Student: A tryptophan lies on the strands of this site, among acidic and hydrophobic side chains. The target is an Actinomycetes protein of the polyketide cyclase / dehydrase and lipid transport family, possibly a single domain, and the binder is a nanobody.

Target: MPLVDVLQETFVAAAPGLVADALAEPAVAADLWPELAVTVTQRRGLEGQRYVVRGAWIGTAELWLEPCADGVLVHSYLRLDPAAGPVSARAARREAARRRRTMRWGLWRHKDRIEAGRAPGTAAVGTMVDRTAR

Starting nanobody: QVQLVESGGGLVQAGGSLRLSCAASGFTFRISTMNWFRRAPGKEREFVAAISWTGAFTFYTDSVQGRFTISRDHAKNTVSLQMNSLRPEDTAVYYCAAREFFRSPGDYYWGQGTRVTVSA

The predicted pose of the binder on its target:
Amino acid sequence: MPLVDVLQETFVAAAPGLVADALAEPAVAADLWPELAVTVTQRRGLEGQRYVVRGAWIGTAELWLEPCADGVLVHSYLRLDPAAGPVSARAARREAARRRRTMRWGLWRHKDRIEAGRAPGTAAVGTMVDRTAR
Amino acid sequence: QVQLVESGGGLVQAGGSLRLSCAASGFTFRISTMNWFRRAPGKEREFVAAISWTGAFTFYTDSVQGRFTISRDHAKNTVSLQMNSLRPEDTAVYYCAAREFFRSPGDYYWGQGTRVTVSA
């Protein structure tokens, strides 16, 4: 079992195609998994994307998109181990908690962005990506 | 290997209540949503309710909204459907269904079903 094993969810009330296109943007991965070296390994269209993580932490990440009701359940999944050997249980729990918080924030930010552009005829605002206040 | 086993069906009078349960086993990965579907005599199977992995998101078909409650227990790997204010039109075989992470969203695992009969 990976030392960091985190799942966060949100529901996006928008068409599956719109959700999938918006969440495939590189800025989304950067918001969900800041400071990690993340590379797309598989593009799955309406089902989302898979990623590999390299560096001080190694593992996998995923956005898994599940159509439900009038929108999409978005699952953000992160599985990491330290590259250089074991860390304390306390350090691992702290890292998992931090990752849980950043993934929750990133999902909420992008949910809000996507739902704001859901109306018919509304153009995507890809050039105004704001990572929010620091 | 993968099994979903429903229980709790039976005969109940209109206005009554019934609680269905589904035990899940044999999965390799986490189960993303757990679902209840039903099939009334002579009709197609229809969606009833679903619950997300965390339990934070629940979904209901309009005809059961406010009367049925779906819940999930990760420790026991079960999902339940509390059915209140039952009506004769709720008479059906109720099926537990699950989606597993890392599979296509259309790939449900299905239970064998449990019969619910609501008498007038």

How do they meet?

Tutor: That tryptophan is target W64, numbering sequentially along each chain rather than by an antibody scheme. The binder's CDR1 and CDR3 gather around it and target E66, while CDR2 covers target E9, F11 and L73. All structures and binding changes here are computed predictions, unconfirmed by measurement.

Student: Call the best design so far the parent sequence. Is mutating it with F59Y and R99S harmful or helpful?

Tutor: Harmful, the prediction says. Binder F59 rests against target F11, C68, A69 and L73, and binder R99 forms a salt bridge with target E66. The variant has no reliable pose. Adding a hydroxyl to a hydrophobic patch or removing the charge could be responsible.

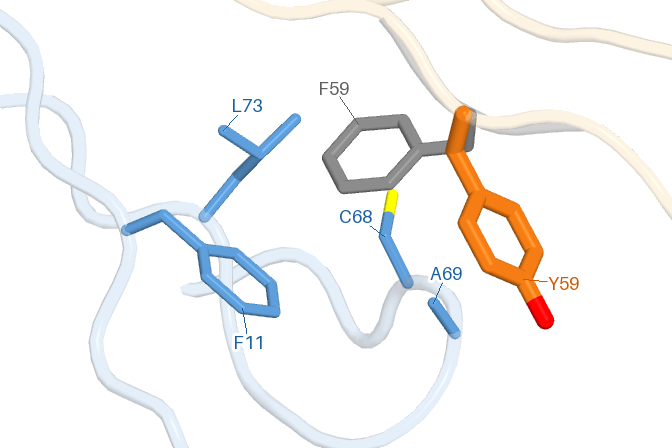
F59Y is overlaid on the parent pose near target F11, C68, A69 and L73, with the old side chain gray, the new one orange and target residues blue. Dashes in these pictures mark polar contacts in a single prediction; the text follows the consensus of the predictions, so the two can differ.

Student: What do S32R and F59L do to binding strength?

Tutor: Predicted strength falls sharply. Binder S32 in CDR1 touches target W64 and hydrogen-bonds to E66. Arginine may be too large there, and leucine may cover less of the patch beneath binder F59, but the variant cannot be placed with confidence.

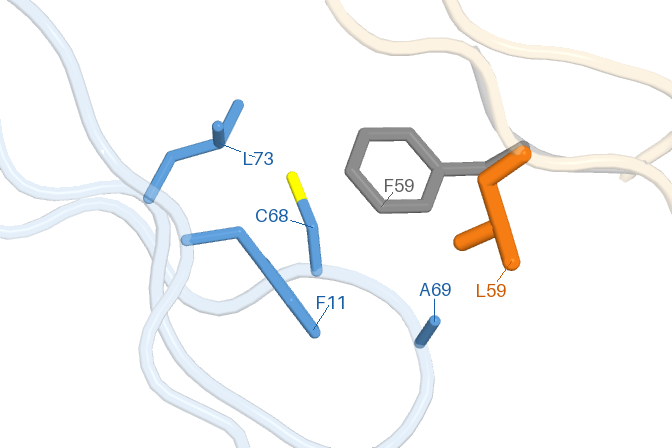
F59L is overlaid on the parent pose beside target F11, C68, A69 and L73.

Student: Is the S52R, R99E variant stronger or weaker than the parent sequence?

Tutor: Weaker, as modelled. Binder S52 in CDR2 hydrogen-bonds to target E9 and touches L73. The variant docks differently, with binder R52 pairing with target E115 and binder E99 with target R118. Crowding at 52, or an acid facing target E66, may disfavor the original site.

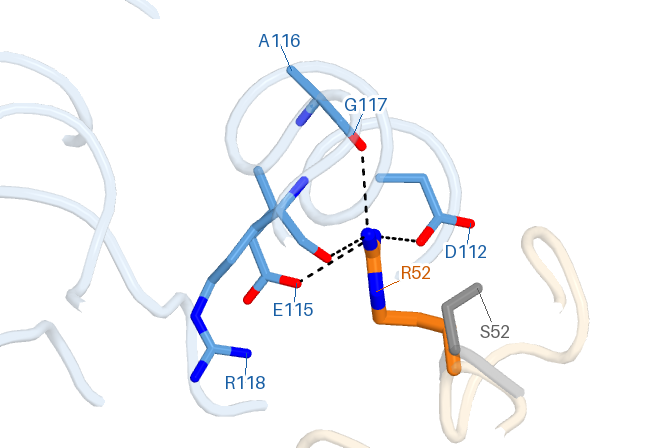
S52R is shown near target D112, E115 and R118, with the old binder laid onto the new pose.

Student: Does R99A alone harm or help?

Tutor: Neither, going by the prediction. Alanine at this CDR3 position loses the salt bridge and only grazes target W64 and E66. The pose shifts: binder W53 loses its backbone hydrogen bond to target E9, while binder P105 gains contact with target W64 and L65. The bridge seems dispensable, perhaps because the new packing compensates.

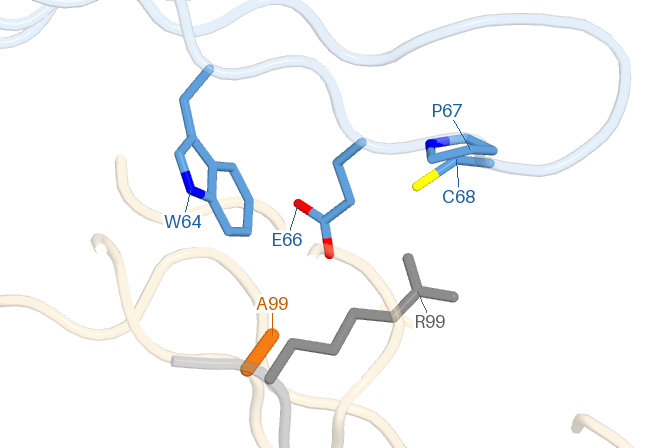
R99A is shown with target W64, E66, P67 and C68.

Student: How do T33K and F57K affect binding?

Tutor: It is expected to weaken greatly. Binder T33 in CDR1 hydrogen-bonds to target E66, and binder F57 in CDR2 lies across target E9, T10, F11 and L73. No dependable pose emerges. Despite the nearby acids, lysines may be poor substitutes for a short hydroxyl side chain and a flat ring.

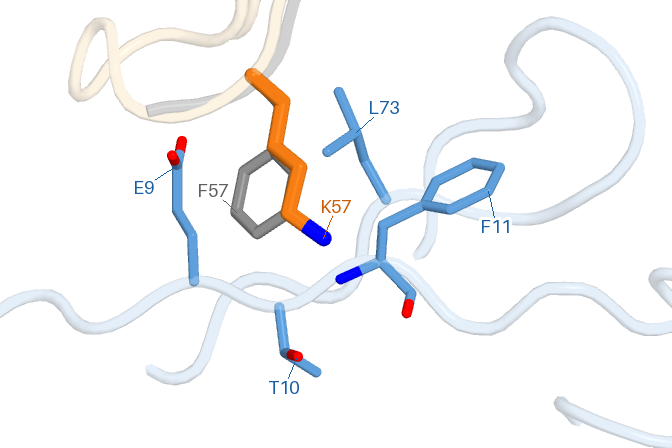
F57K is overlaid on the parent pose beside target E9, T10, F11 and L73.

Student: Do F57L and S104E make a stronger or weaker binder?

Tutor: A much weaker one, by prediction. Binder F57 gives up its ring, and binder S104 in CDR3, which hydrogen-bonds to target E47, becomes an acid itself. The new pose is uncertain, and neither mutation can be blamed alone.

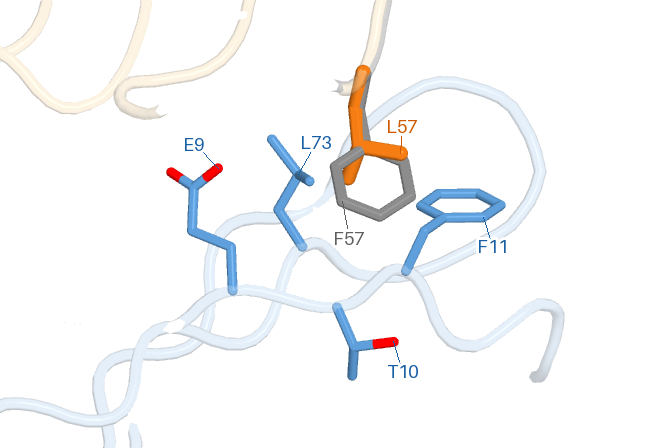
F57L is overlaid on the parent pose beside target E9, T10, F11 and L73.

Student: Is S32T with F101P harmful or helpful?

Tutor: Harmful, as computed. In a shifted pose, binder T32 lacks serine's contacts with target W64 and E66. Binder F101 in CDR3 spans target L7, W64 and H75, whereas proline reaches only W64. Thinner coverage around the tryptophan is a plausible cause.

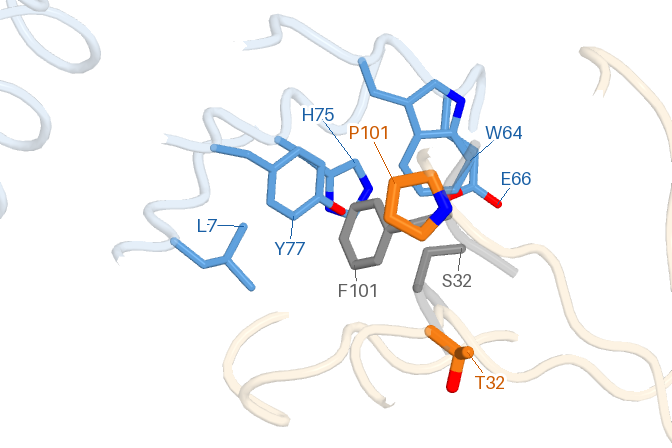
F101P and S32T are shown with target L7, W64, E66, H75 and Y77.

Student: What is the impact of S104D?

Tutor: Predicted binding strength increases, and this becomes the parent sequence. The hydrogen bond to target E47 disappears, and the aspartate finds no lasting partner. The pose shifts and binder T54 meets target L7, but the contacts do not clearly explain the gain.

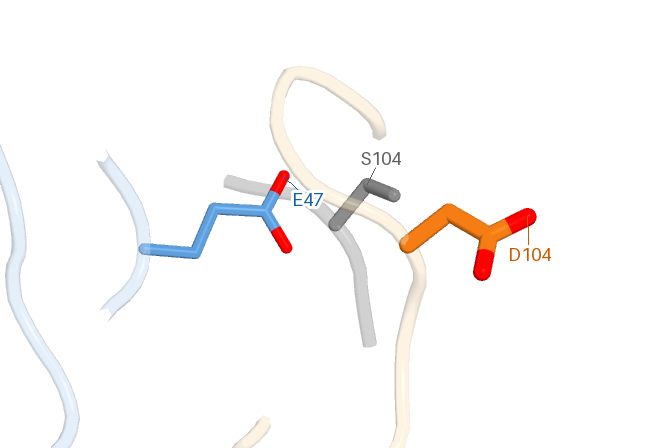
S104D is shown with target E47.

Student: Is F57V with R99G stronger or weaker than this new parent?

Tutor: Far weaker in the prediction, with no trustworthy pose. Valine replaces the ring lying over target F11 and L73, and glycine removes the bridge to target E66. Since R99A is tolerated in the starting design, suspicion falls on F57V, although glycine could also loosen CDR3.

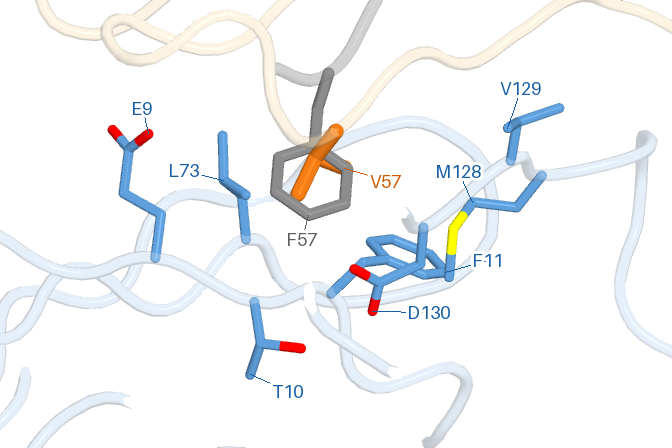
F57V is shown with target E9, T10, F11, L73 and M128.

Student: Does F29D help or harm?

Tutor: It is predicted to harm. Binder F29 in CDR1 has no stable target contact, while aspartate forms a salt bridge with target R79. The pose shifts, and although binder S32 and F101 gain packing, binder I31 loses it with target Y77, and binder W53 with target E9 and W64. The phenylalanine may support the loop's shape from within.

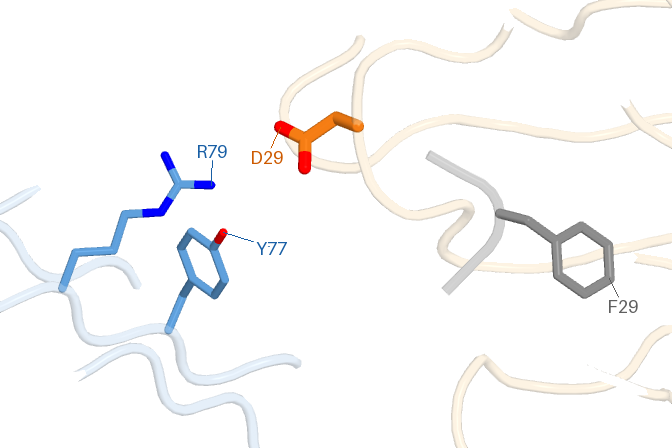
F29D is shown near target Y77 and R79, with the old binder laid onto the new pose.

Student: What happens to binding with A50R and P105G?

Tutor: It strengthens in the prediction, and both are carried forward. Binder A50 in CDR2 has no steady partner, but arginine reaches target C68. At binder 105, proline's packing against target E47 gives way to a backbone hydrogen bond. Binder D104 now bridges to the target's R44 and R50, though it also nears the like charge of E47. Added reach or a more flexible CDR3 could account for the gain.

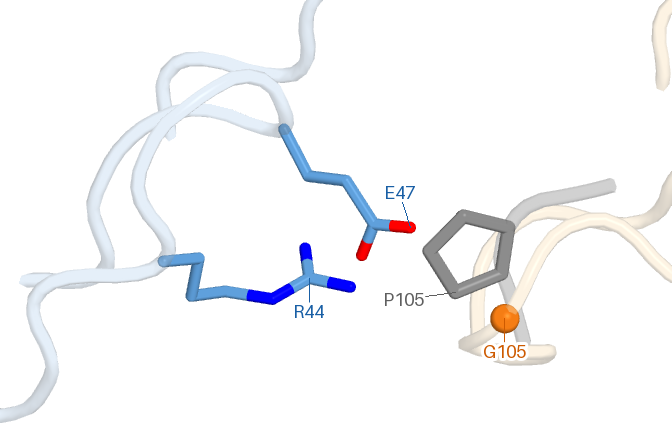
P105G is shown with target R44 and E47.

Student: Is the F102L, D104N variant stronger or weaker?

Tutor: Stronger, as modelled, so it becomes the parent sequence. Binder F102 in CDR3 only brushes target R50 and R79, whereas leucine settles against target Y77 and R79. Binder N104 has no persistent contact, losing both the salt bridges and the closeness to target E47. Binder F101 also leaves target E62 and Y77. A better leucine fit or reduced repulsion may outweigh the losses.

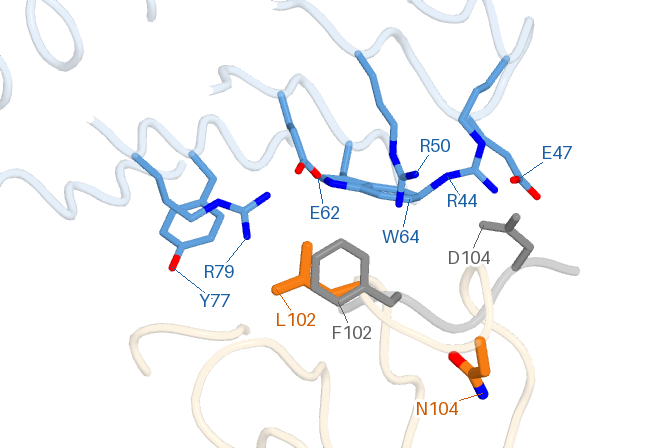
F102L and D104N are shown with target R44, E47, R50, Y77 and R79.

Student: Is S52V harmful or helpful?

Tutor: Very harmful, according to the prediction. Valine touches target L73 and H75 but cannot make serine's hydrogen bond to E9. Other contacts rearrange: binder F101 gains packing, while binder R30 loses its hydrogen bond to target Y77, and binder I31 and T33 lose packing. This single mutation suggests that target E9 needs a small polar partner here.

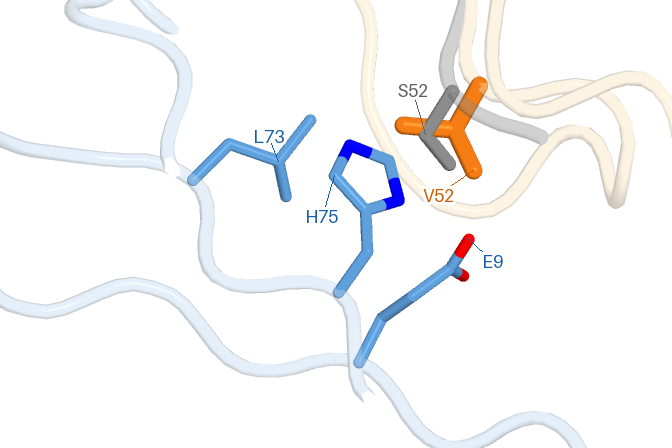
S52V is shown with target E9, L73 and H75.

Student: How does binding respond to F29D with L102F?

Tutor: Computed strength drops steeply. Binder D29 again pairs with target R79, and binder 102 moves from target Y77 and R79 to target R50, E62 and Y77. In the shifted pose, binder I31 and W53 again lose target Y77 and W64 respectively. That resembles F29D alone, though undoing the leucine may add to the cost.

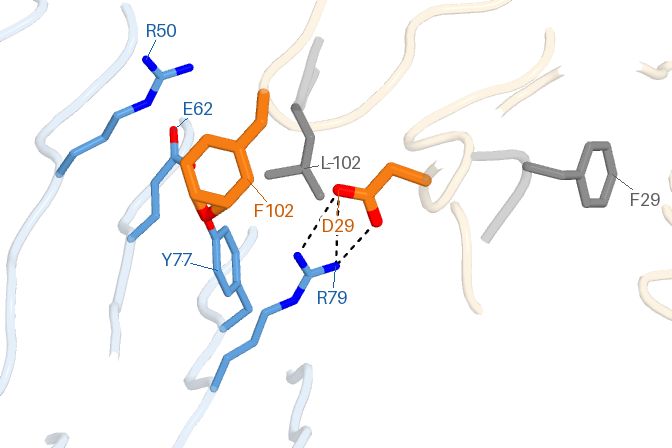
L102F and F29D are shown with target R50, E62, Y77 and R79.

Student: Is S52H with G105Y stronger or weaker than the parent sequence?

Tutor: Much weaker, by prediction. In the parent, binder S52 hydrogen-bonds to target E9, and the backbone of binder G105 to target R44. Both mutations put rings where small residues sit, so crowding is plausible, but there is no credible pose to show it.

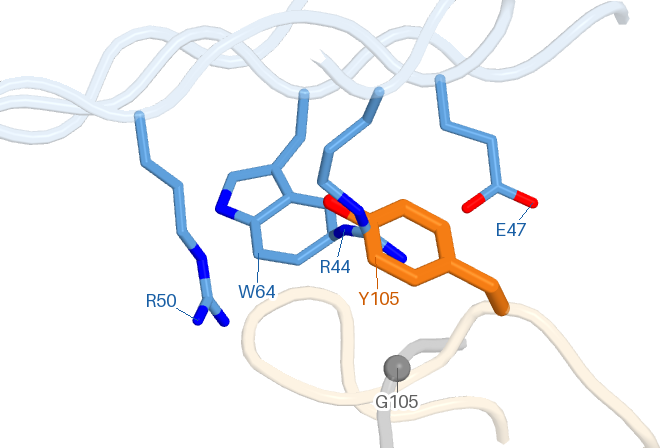
G105Y is overlaid on the parent pose beside target R44, E47, R50 and W64.

Student: Which design comes out best overall?

Tutor: The one carrying A50R, F102L, S104N (by way of aspartate) and P105G. It has a confidently modelled interface and is predicted to bind far better than the start.

Its sequence: QVQLVESGGGLVQAGGSLRLSCAASGFTFRISTMNWFRRAPGKEREFVARISWTGAFTFYTDSVQGRFTISRDHAKNTVSLQMNSLRPEDTAVYYCAAREFLRNGGDYYWGQGTRVTVSA

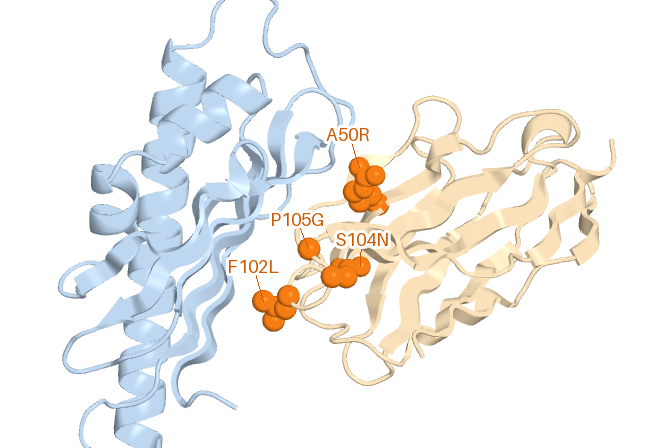
The final complex is shown with the target pale blue, the binder pale orange and side chains that differ from the start as orange spheres.

Student: So what does this target want from a binder?

Tutor: The predictions favor a CDR2 that hydrogen-bonds to target E9 through binder S52, T54 and the W53 backbone, with the clearest case for serine at 52. They also favor keeping binder F57 and F59 as aromatic cover for target F11 and L73, F101 against target W64, and small hydroxyl residues at binder 32 and 33, although that evidence comes from paired mutations.

The favored binder combinations are arginine at 50 with glycine at 105, and leucine at 102 with neutral asparagine at 104. The predictions discourage bulky or hydrophobic residues at binder 52, losing the ring at 57, and aspartate at 29. Salt bridges alone are a poor guide: the one from binder R99 can go without predicted cost, while gaining one to target R79 accompanies weaker predicted binding.